A leucine near the C-terminus of the bacterial ribosomal protein S18 acetylase RimI offers an oily side chain to an approaching partner. RimI is our target, and our binder is a 67-residue miniprotein. Every structure and binding outcome here is a computational prediction, not a laboratory measurement.

Target: MSGNPAAVTLEIVDFEDHRAARLRDLLTDELLARYATAEEPHLSEAAQKALSVPPQDFIANVLVLNTVGEAIGHGALRRLNGEWEVKRVISDPAARGMGAATVLMAELERIAASAGARRVILQTGGKQPEAEAFYRKLGYRQIPTYPPYEHSIPSSICFAKELQPMEDRLPSILGQE

Starting binder: QKYKVNPDGHSLQEAKPALDYLIEQLRKAKANPKGKNAAKKIKKYKRLIRILAKKFGLDLEKYKDDL

Here is the predicted structure of the unmutated complex.
Amino acid sequence: MSGNPAAVTLEIVDFEDHRAARLRDLLTDELLARYATAEEPHLSEAAQKALSVPPQDFIANVLVLNTVGEAIGHGALRRLNGEWEVKRVISDPAARGMGAATVLMAELERIAASAGARRVILQTGGKQPEAEAFYRKLGYRQIPTYPPYEHSIPSSICFAKELQPMEDRLPSILGQE
Amino acid sequence: QKYKVNPDGHSLQEAKPALDYLIEQLRKAKANPKGKNAAKKIKKYKRLIRILAKKFGLDLEKYKDDL
């Protein structure tokens, strides 16, 4: 946020939004670059199934737009086994340092809380240490790996964050501490 | 749709549920006027509603009878 003279804009979009789809493709390319090897160029069938999310299971898809209206971040929220799970979080590398991922996470958490969630969960891979540090900085704490990742991607690192009730959030919203 | 996030990280999407919550608390306090600190609660919630509306540009006309 520091150094950016204007606030970012958020947009709730359909799963099929072409900007969201492009950012999801960018995320896929980045993950393949981290995890694929010449010996193991593909994820196992179980891992592919665990990471696959039918589009209709997403209850919110969010874009972060910069001051000229370009999409620089994306993330989504779904229900999973009675939980509220954040998925597909990506920030455009060219916009790194603008706080897009922080604003995105806050909005996904707000949407979940407004829908009645008491916490939010998420999964990340073992080769994403910058993501782990980011989630910990935002107040996420590691939890046991949960289905479907518990068995299909046992190297997963899973996190949860307890959401504040409205009464506790009011001072910040109002600007009164 | 599209909405701006204020420099403090809050947006109109947060303001609407906050307003609904504050209005509900105000109405509860008015419905129990013999409750402990009812008058103080009514004054508090009216003040907070006005602060919220000013910060986010909310229209309070439909709540004029509450305020």

The binder's opening loop pairs with the target's strand around Leu10, while its two helices meet the target's Arg110 and the stretch from Met166 to that leucine, Leu174. Each mutant is compared with the parent, the best design so far.

## Mutant 1

Binder Lys4 grazes the target's Val8 and Thr9, and Leu48 rests against its Leu174. Are lysine 4 to leucine and leucine 48 to glutamine worth keeping?

Result: Yes, predicted binding improves greatly, and this becomes the parent. Leu4 still only skims the target, and Gln48 keeps the Leu174 contact. Such similar contacts explain little, and neither substitution can claim the credit alone.

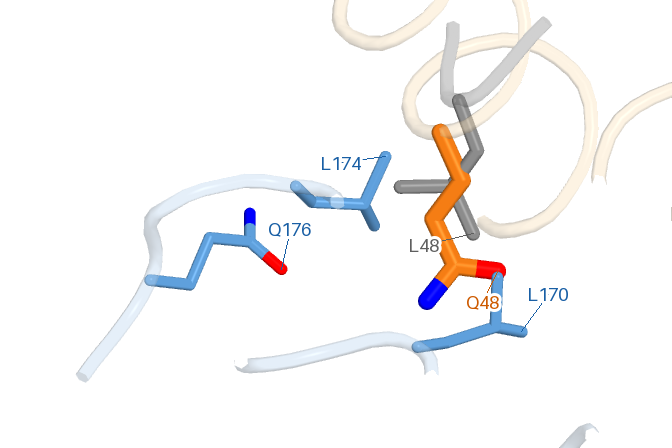
Leucine 48 to glutamine near target Leu170, Leu174 and Gln176, with the old side chain gray, the new orange and the target blue. Only one of the repeated predictions is pictured each time, with dashes for its possible hydrogen bonds; the description keeps to bonds found in a majority of the models.

## Mutant 2

Binder Gln13 lies against target Arg110, and Ile51 against target Leu174. What is the impact of glutamine 13 to leucine with isoleucine 51 to arginine?

Result: Predicted binding strength falls sharply. The mutant cannot be placed reliably on the target, leaving no contacts to interpret.

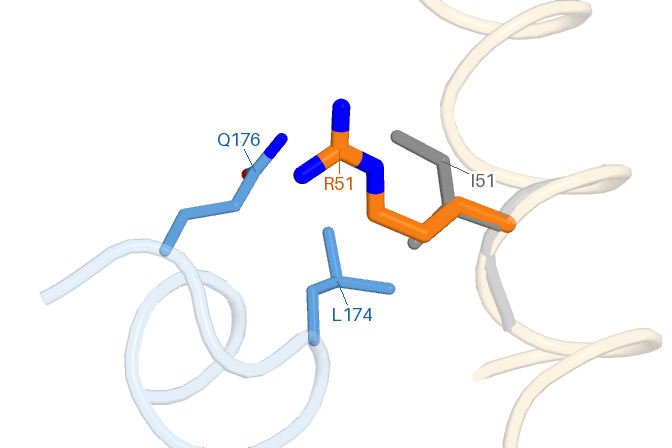
Isoleucine 51 to arginine, overlaid on the parent's pose beside target Leu174 and Gln176.

## Mutant 3

Binder Asn6 has no consistent partner. How does binding shift if asparagine 6 to alanine joins glutamine 13 to leucine and isoleucine 51 to arginine, at those same Arg110 and Leu174 contacts?

Result: It shifts far downward in the prediction. Arg51 hydrogen-bonds to the backbone of target Leu174 and Gly175, but Ala6 and Leu13 hold nothing, and binder His10 loses its bond to the target's Ser172 backbone. These losses may outweigh the new bonds.

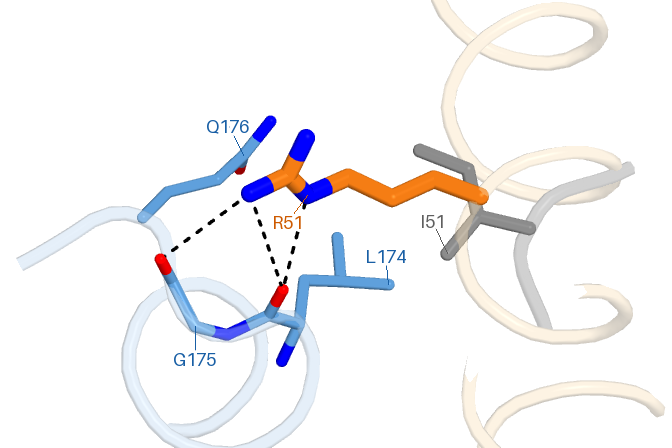
Isoleucine 51 to arginine with target Leu174, Gly175 and Gln176.

## Mutant 4

Binder Val5 pairs backbones with target Val8 and nestles among Val8, Leu10 and Val103; binder Leu22 meets target Leu170. Where does valine 5 to arginine with leucine 22 to isoleucine rank?

Result: Far below the parent in predicted binding, with no trustworthy pose. A long, charged arginine probably suits that hydrophobic patch poorly, though Ile22 may contribute.

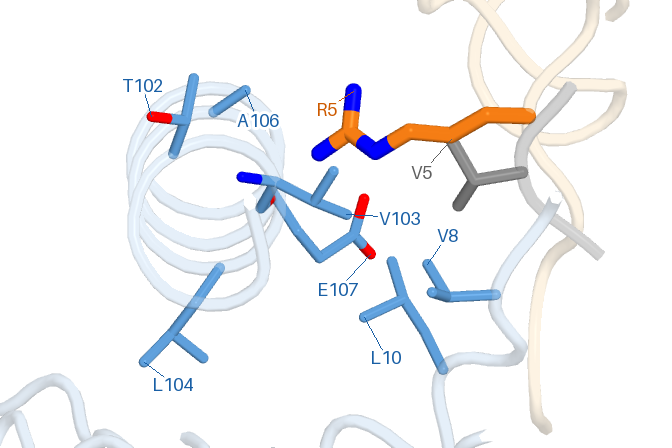
Valine 5 to arginine, overlaid on the parent's pose near target Val8, Leu10 and Val103.

## Mutant 5

Binder Gln1 shares a backbone hydrogen bond with target Ile12, and Pro17 brushes target Met166. Is glutamine 1 to serine with proline 17 to aspartate favourable or unfavourable?

Result: Favourable in the prediction, giving a new parent. Ser1 keeps the backbone bond, while Asp17 forms a salt bridge with target Arg110. That charge pairing is a plausible cause, though it is not tested alone.

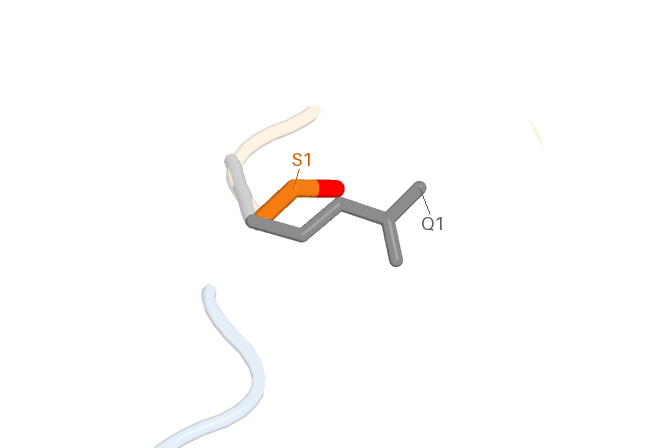
Glutamine 1 to serine, with no target residue near enough to draw.

## Mutant 6

Binder His10 hydrogen-bonds to target Ser172 and touches Ile173. Binder Glu14 meets the target's Arg110 and Ile173 and forms a salt bridge with its Arg169. Would histidine 10 to serine with glutamate 14 to asparagine be a gain or a loss?

Result: A predicted loss. Ser10 lets go, and neutral Asn14 only grazes Arg110 and Ile173. The shorter side chains seem unable to replace the lost bonds, despite new contacts from the binder's loop.

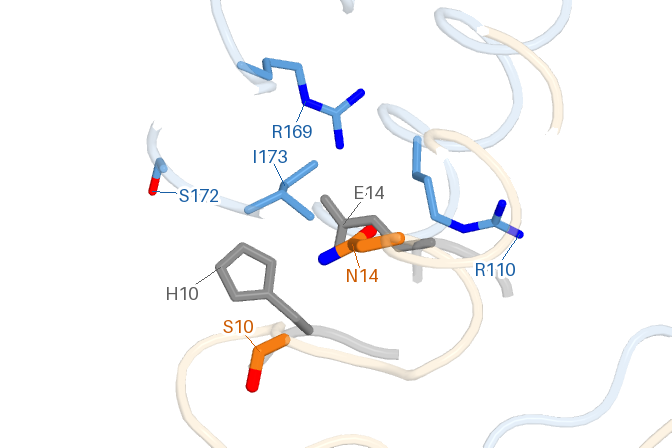
Glutamate 14 to asparagine and histidine 10 to serine, with target Arg110, Arg169, Ser172 and Ile173.

## Mutant 7

Binder Ser1 bonds to target Ile12, Val5 occupies its hydrophobic patch, and Asp8 skims target Ser172. Should we adopt serine 1 to glutamine, valine 5 to asparagine and aspartate 8 to serine?

Result: No, predicted binding declines steeply. None of the three holds the target, and binder Tyr3 loses its backbone pairing with target Leu10. Gln1 made its bond in earlier designs, so polar Asn5 is a likelier suspect.

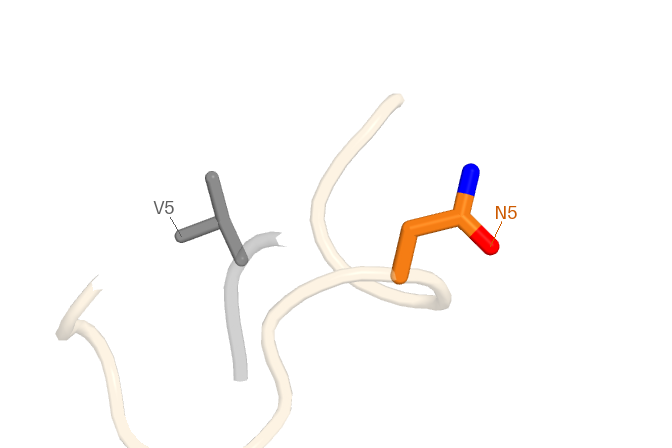
Valine 5 to asparagine, with the parent overlaid on the new pose and no target residue near enough to draw.

## Mutant 8

Binder Ala18 sits against target Met166 and Ile173, and Lys55 hydrogen-bonds to that isoleucine's backbone. What do alanine 18 to arginine and lysine 55 to methionine do?

Result: Computed binding strength drops heavily, and no dependable pose emerges. Arginine may crowd the space alanine fits, and methionine's side chain cannot donate lysine's hydrogen bond.

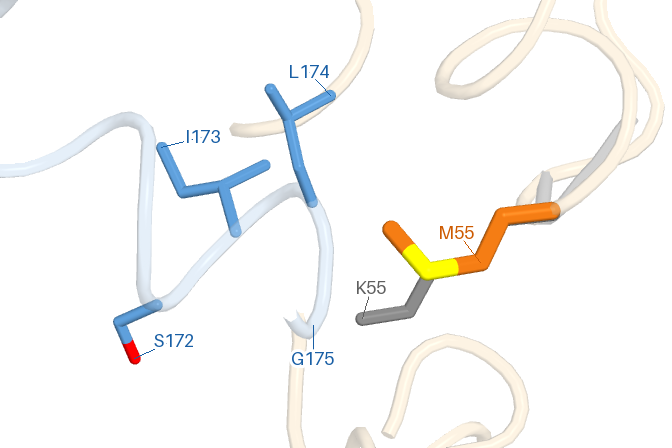
Lysine 55 to methionine, overlaid on the parent's pose beside target Ser172 through Gly175.

## Mutant 9

Binder Arg47 has no regular contact, while Leu52 leans on target Leu174. Which way does binding move with arginine 47 to leucine and leucine 52 to aspartate?

Result: Far downward, as predicted, and the placement is uncertain. Putting a carboxylate against a hydrophobic leucine is probably costly.

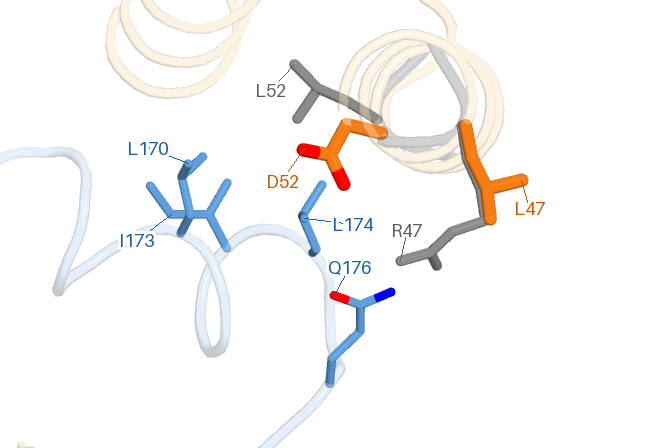
Leucine 52 to aspartate and arginine 47 to leucine, overlaid on the parent's pose near target Leu170, Ile173 and Leu174.

## Mutant 10

Binder Ser11 brushes target Leu10 and Glu107, and Glu14 pairs with target Arg169. How does serine 11 to glutamine with glutamate 14 to tyrosine rank?

Result: Below the parent in modelled binding. Gln11 finds no partner, and Tyr14 keeps only Arg110. Binder His10 gives up the target's Ser172 backbone and reaches its Val103, Ala106 and Glu107. The missing salt bridge and altered loop may both matter.

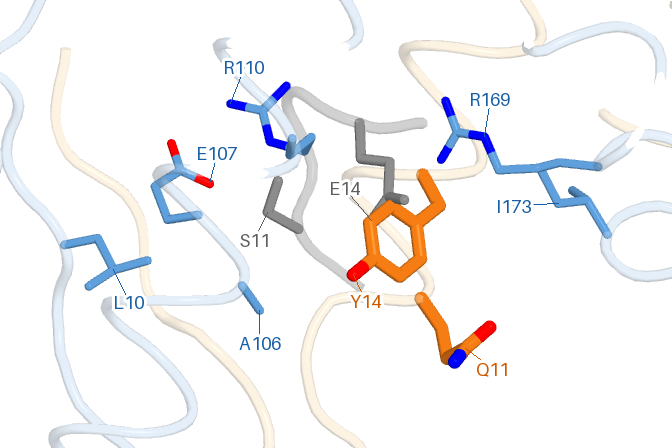
Glutamate 14 to tyrosine and serine 11 to glutamine, with target Leu10, Glu107, Arg110, Arg169 and Ile173.

## Mutant 11

Binder Val5 touches target Val8, Leu10 and Val103, and Asp17 pairs with target Arg110. Are valine 5 to tyrosine and aspartate 17 to proline favourable together?

Result: Strongly unfavourable in the prediction. Tyr5 keeps valine's contacts and adds target Pro5. Pro17 meets target Ser114, but the salt bridge disappears, as does binder Gln13's contact with Arg110. Losing that arginine probably hurts, though tyrosine's bulk may too.

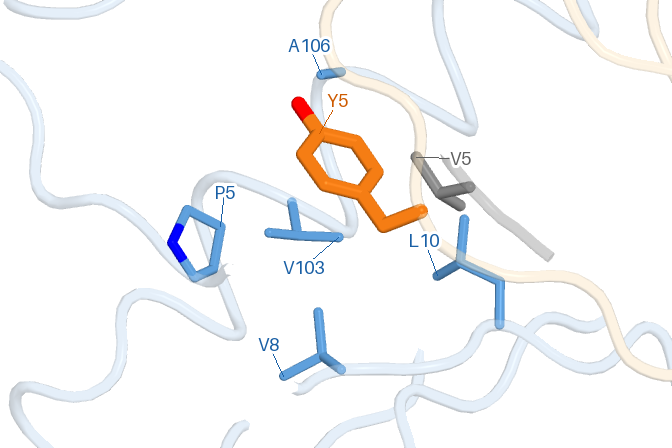
Valine 5 to tyrosine among target Pro5, Val8, Leu10 and Val103.

## Mutant 12

Binder Leu4 skims target Val8 and Thr9, Tyr21 covers target Met166, Glu167 and Leu170, and Phe56 meets target Ile173. Do we gain or lose with leucine 4 to phenylalanine, tyrosine 21 to histidine and phenylalanine 56 to asparagine?

Result: We lose predicted binding. Phe4 remains peripheral, His21 bonds to Glu167 but abandons Leu170, and Asn56 disengages. Binder Ile51 also leaves target Leu174. Reduced hydrophobic coverage is the likely cost.

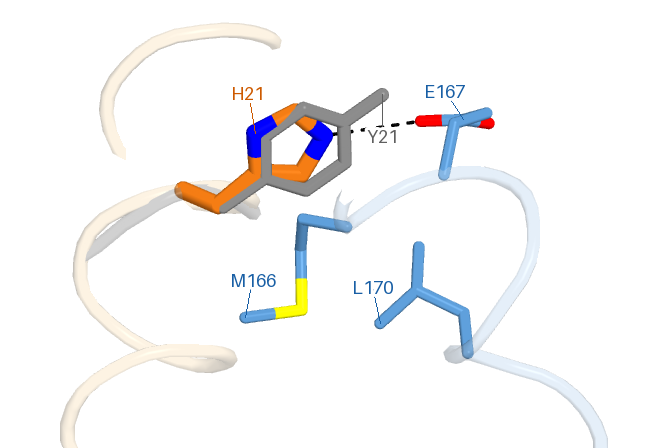
Tyrosine 21 to histidine with target Met166, Glu167 and Leu170.

## Mutant 13

Binder Tyr3 pairs backbones with target Leu10, touches Leu10 and Ile12, and hydrogen-bonds to Glu107; binder Ile51 meets target Leu174. Is tyrosine 3 to methionine with isoleucine 51 to tyrosine worth adopting?

Result: No, expected binding is much weaker. Met3 keeps the backbone pairing but loses Ile12 and the Glu107 bond, while Tyr51 still touches Leu174. Binder Lys2 and Glu14 also shed contacts, so the cost may be spread out.

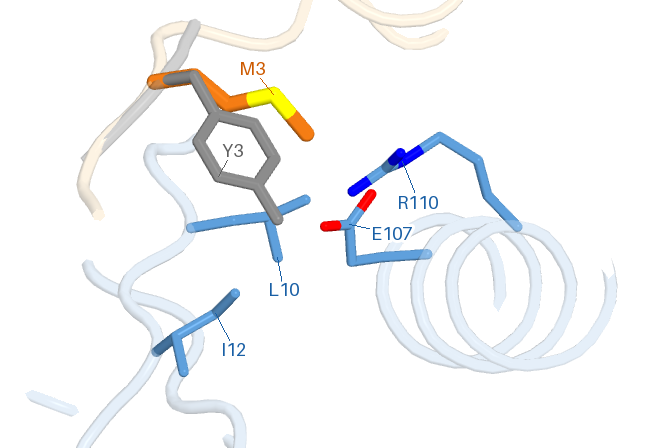
Tyrosine 3 to methionine with target Leu10, Ile12, Glu107 and Arg110.

## Mutant 14

Binder Asp8 grazes target Ser172, while Ile51 and Leu52 both contact target Leu174. What follows from aspartate 8 to glutamate, isoleucine 51 to methionine and leucine 52 to glutamate?

Result: Predicted binding strength decreases greatly, without a credible pose. As in mutant 9, an acid at position 52 is the natural suspect, though again it has company.

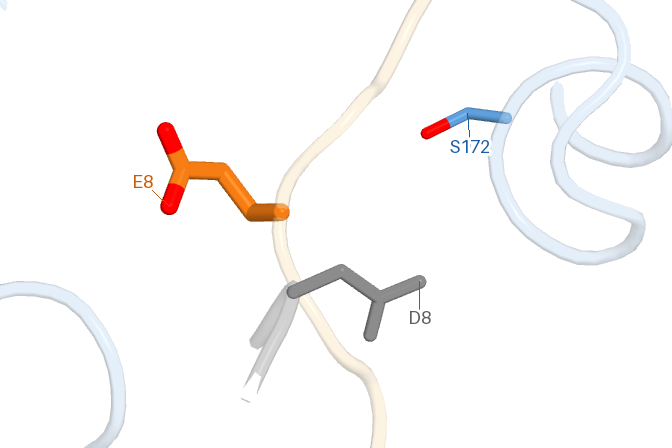
Aspartate 8 to glutamate, overlaid on the parent's pose beside target Ser172.

## Mutant 15

Binder Leu12 has no settled contact, Gln13 meets target Arg110, and Ile51 meets target Leu174. How does binding shift with leucine 12 to glutamine, glutamine 13 to leucine and isoleucine 51 to arginine?

Result: Upward in the prediction, and all three are kept. Gln12 stays free, Leu13 lies against target Glu107 and Arg110, and Arg51 bonds to the backbone of target Leu174 and Gly175. Binder Ser1 and Tyr3 lose their bonds to target Ile12 and Glu107, respectively.

Leu13 and Arg51 fared badly in mutants 2 and 3, so context seems decisive. Gln12 may help, but the parent has also acquired Ser1 and Asp17, and we cannot separate these effects.

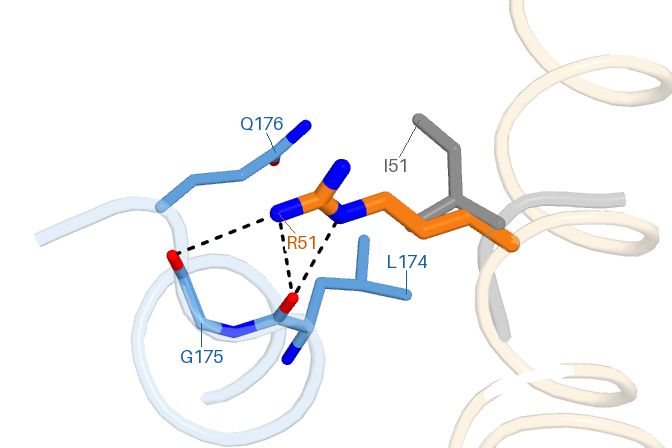
Isoleucine 51 to arginine beside target Leu174, Gly175 and Gln176.

## What the target asks for

Mutant 15 is the best overall, with a confidently modelled interface and far better predicted binding than the start. It carries Ser1, Leu4, Gln12, Leu13, Asp17, Gln48 and Arg51.

Final binder: SKYLVNPDGHSQLEAKDALDYLIEQLRKAKANPKGKNAAKKIKKYKRQIRRLAKKFGLDLEKYKDDL

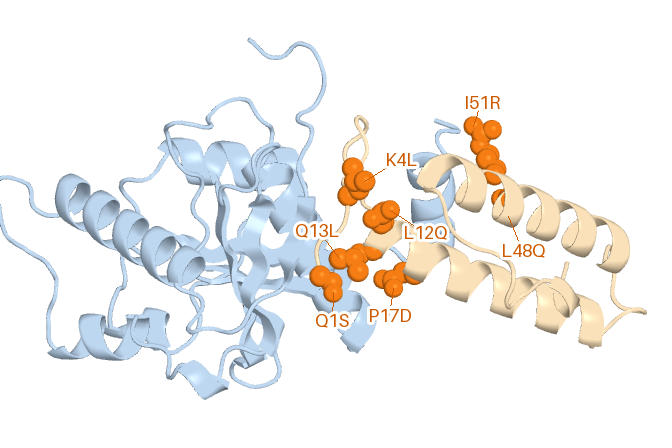
The final complex, with the target pale blue, the binder pale orange and side chains changed from the start as orange spheres.

The predictions favor backbone pairing from binder positions 3 and 5 to the target's Leu10 and Val8, with tyrosine at 3 and a compact hydrophobic residue at 5. They favor acids at 14 and 17 near target Arg110, with leucine at 13 in the right context.

Around the target's Met166, Leu170, Ile173 and Leu174, they favor a small binder residue at 18, aromatics at 21 and 56, and leucines at 22 and 52. Binder His10, Arg51 and Lys55 supply hydrogen bonds to the target's backbone from Ser172 to Gly175.

They argue against charged or polar residues at 5, bulk at 18, acids at 52 and removing the acids at 14 or 17. Because every mutant combines substitutions, each of these preferences remains an inference.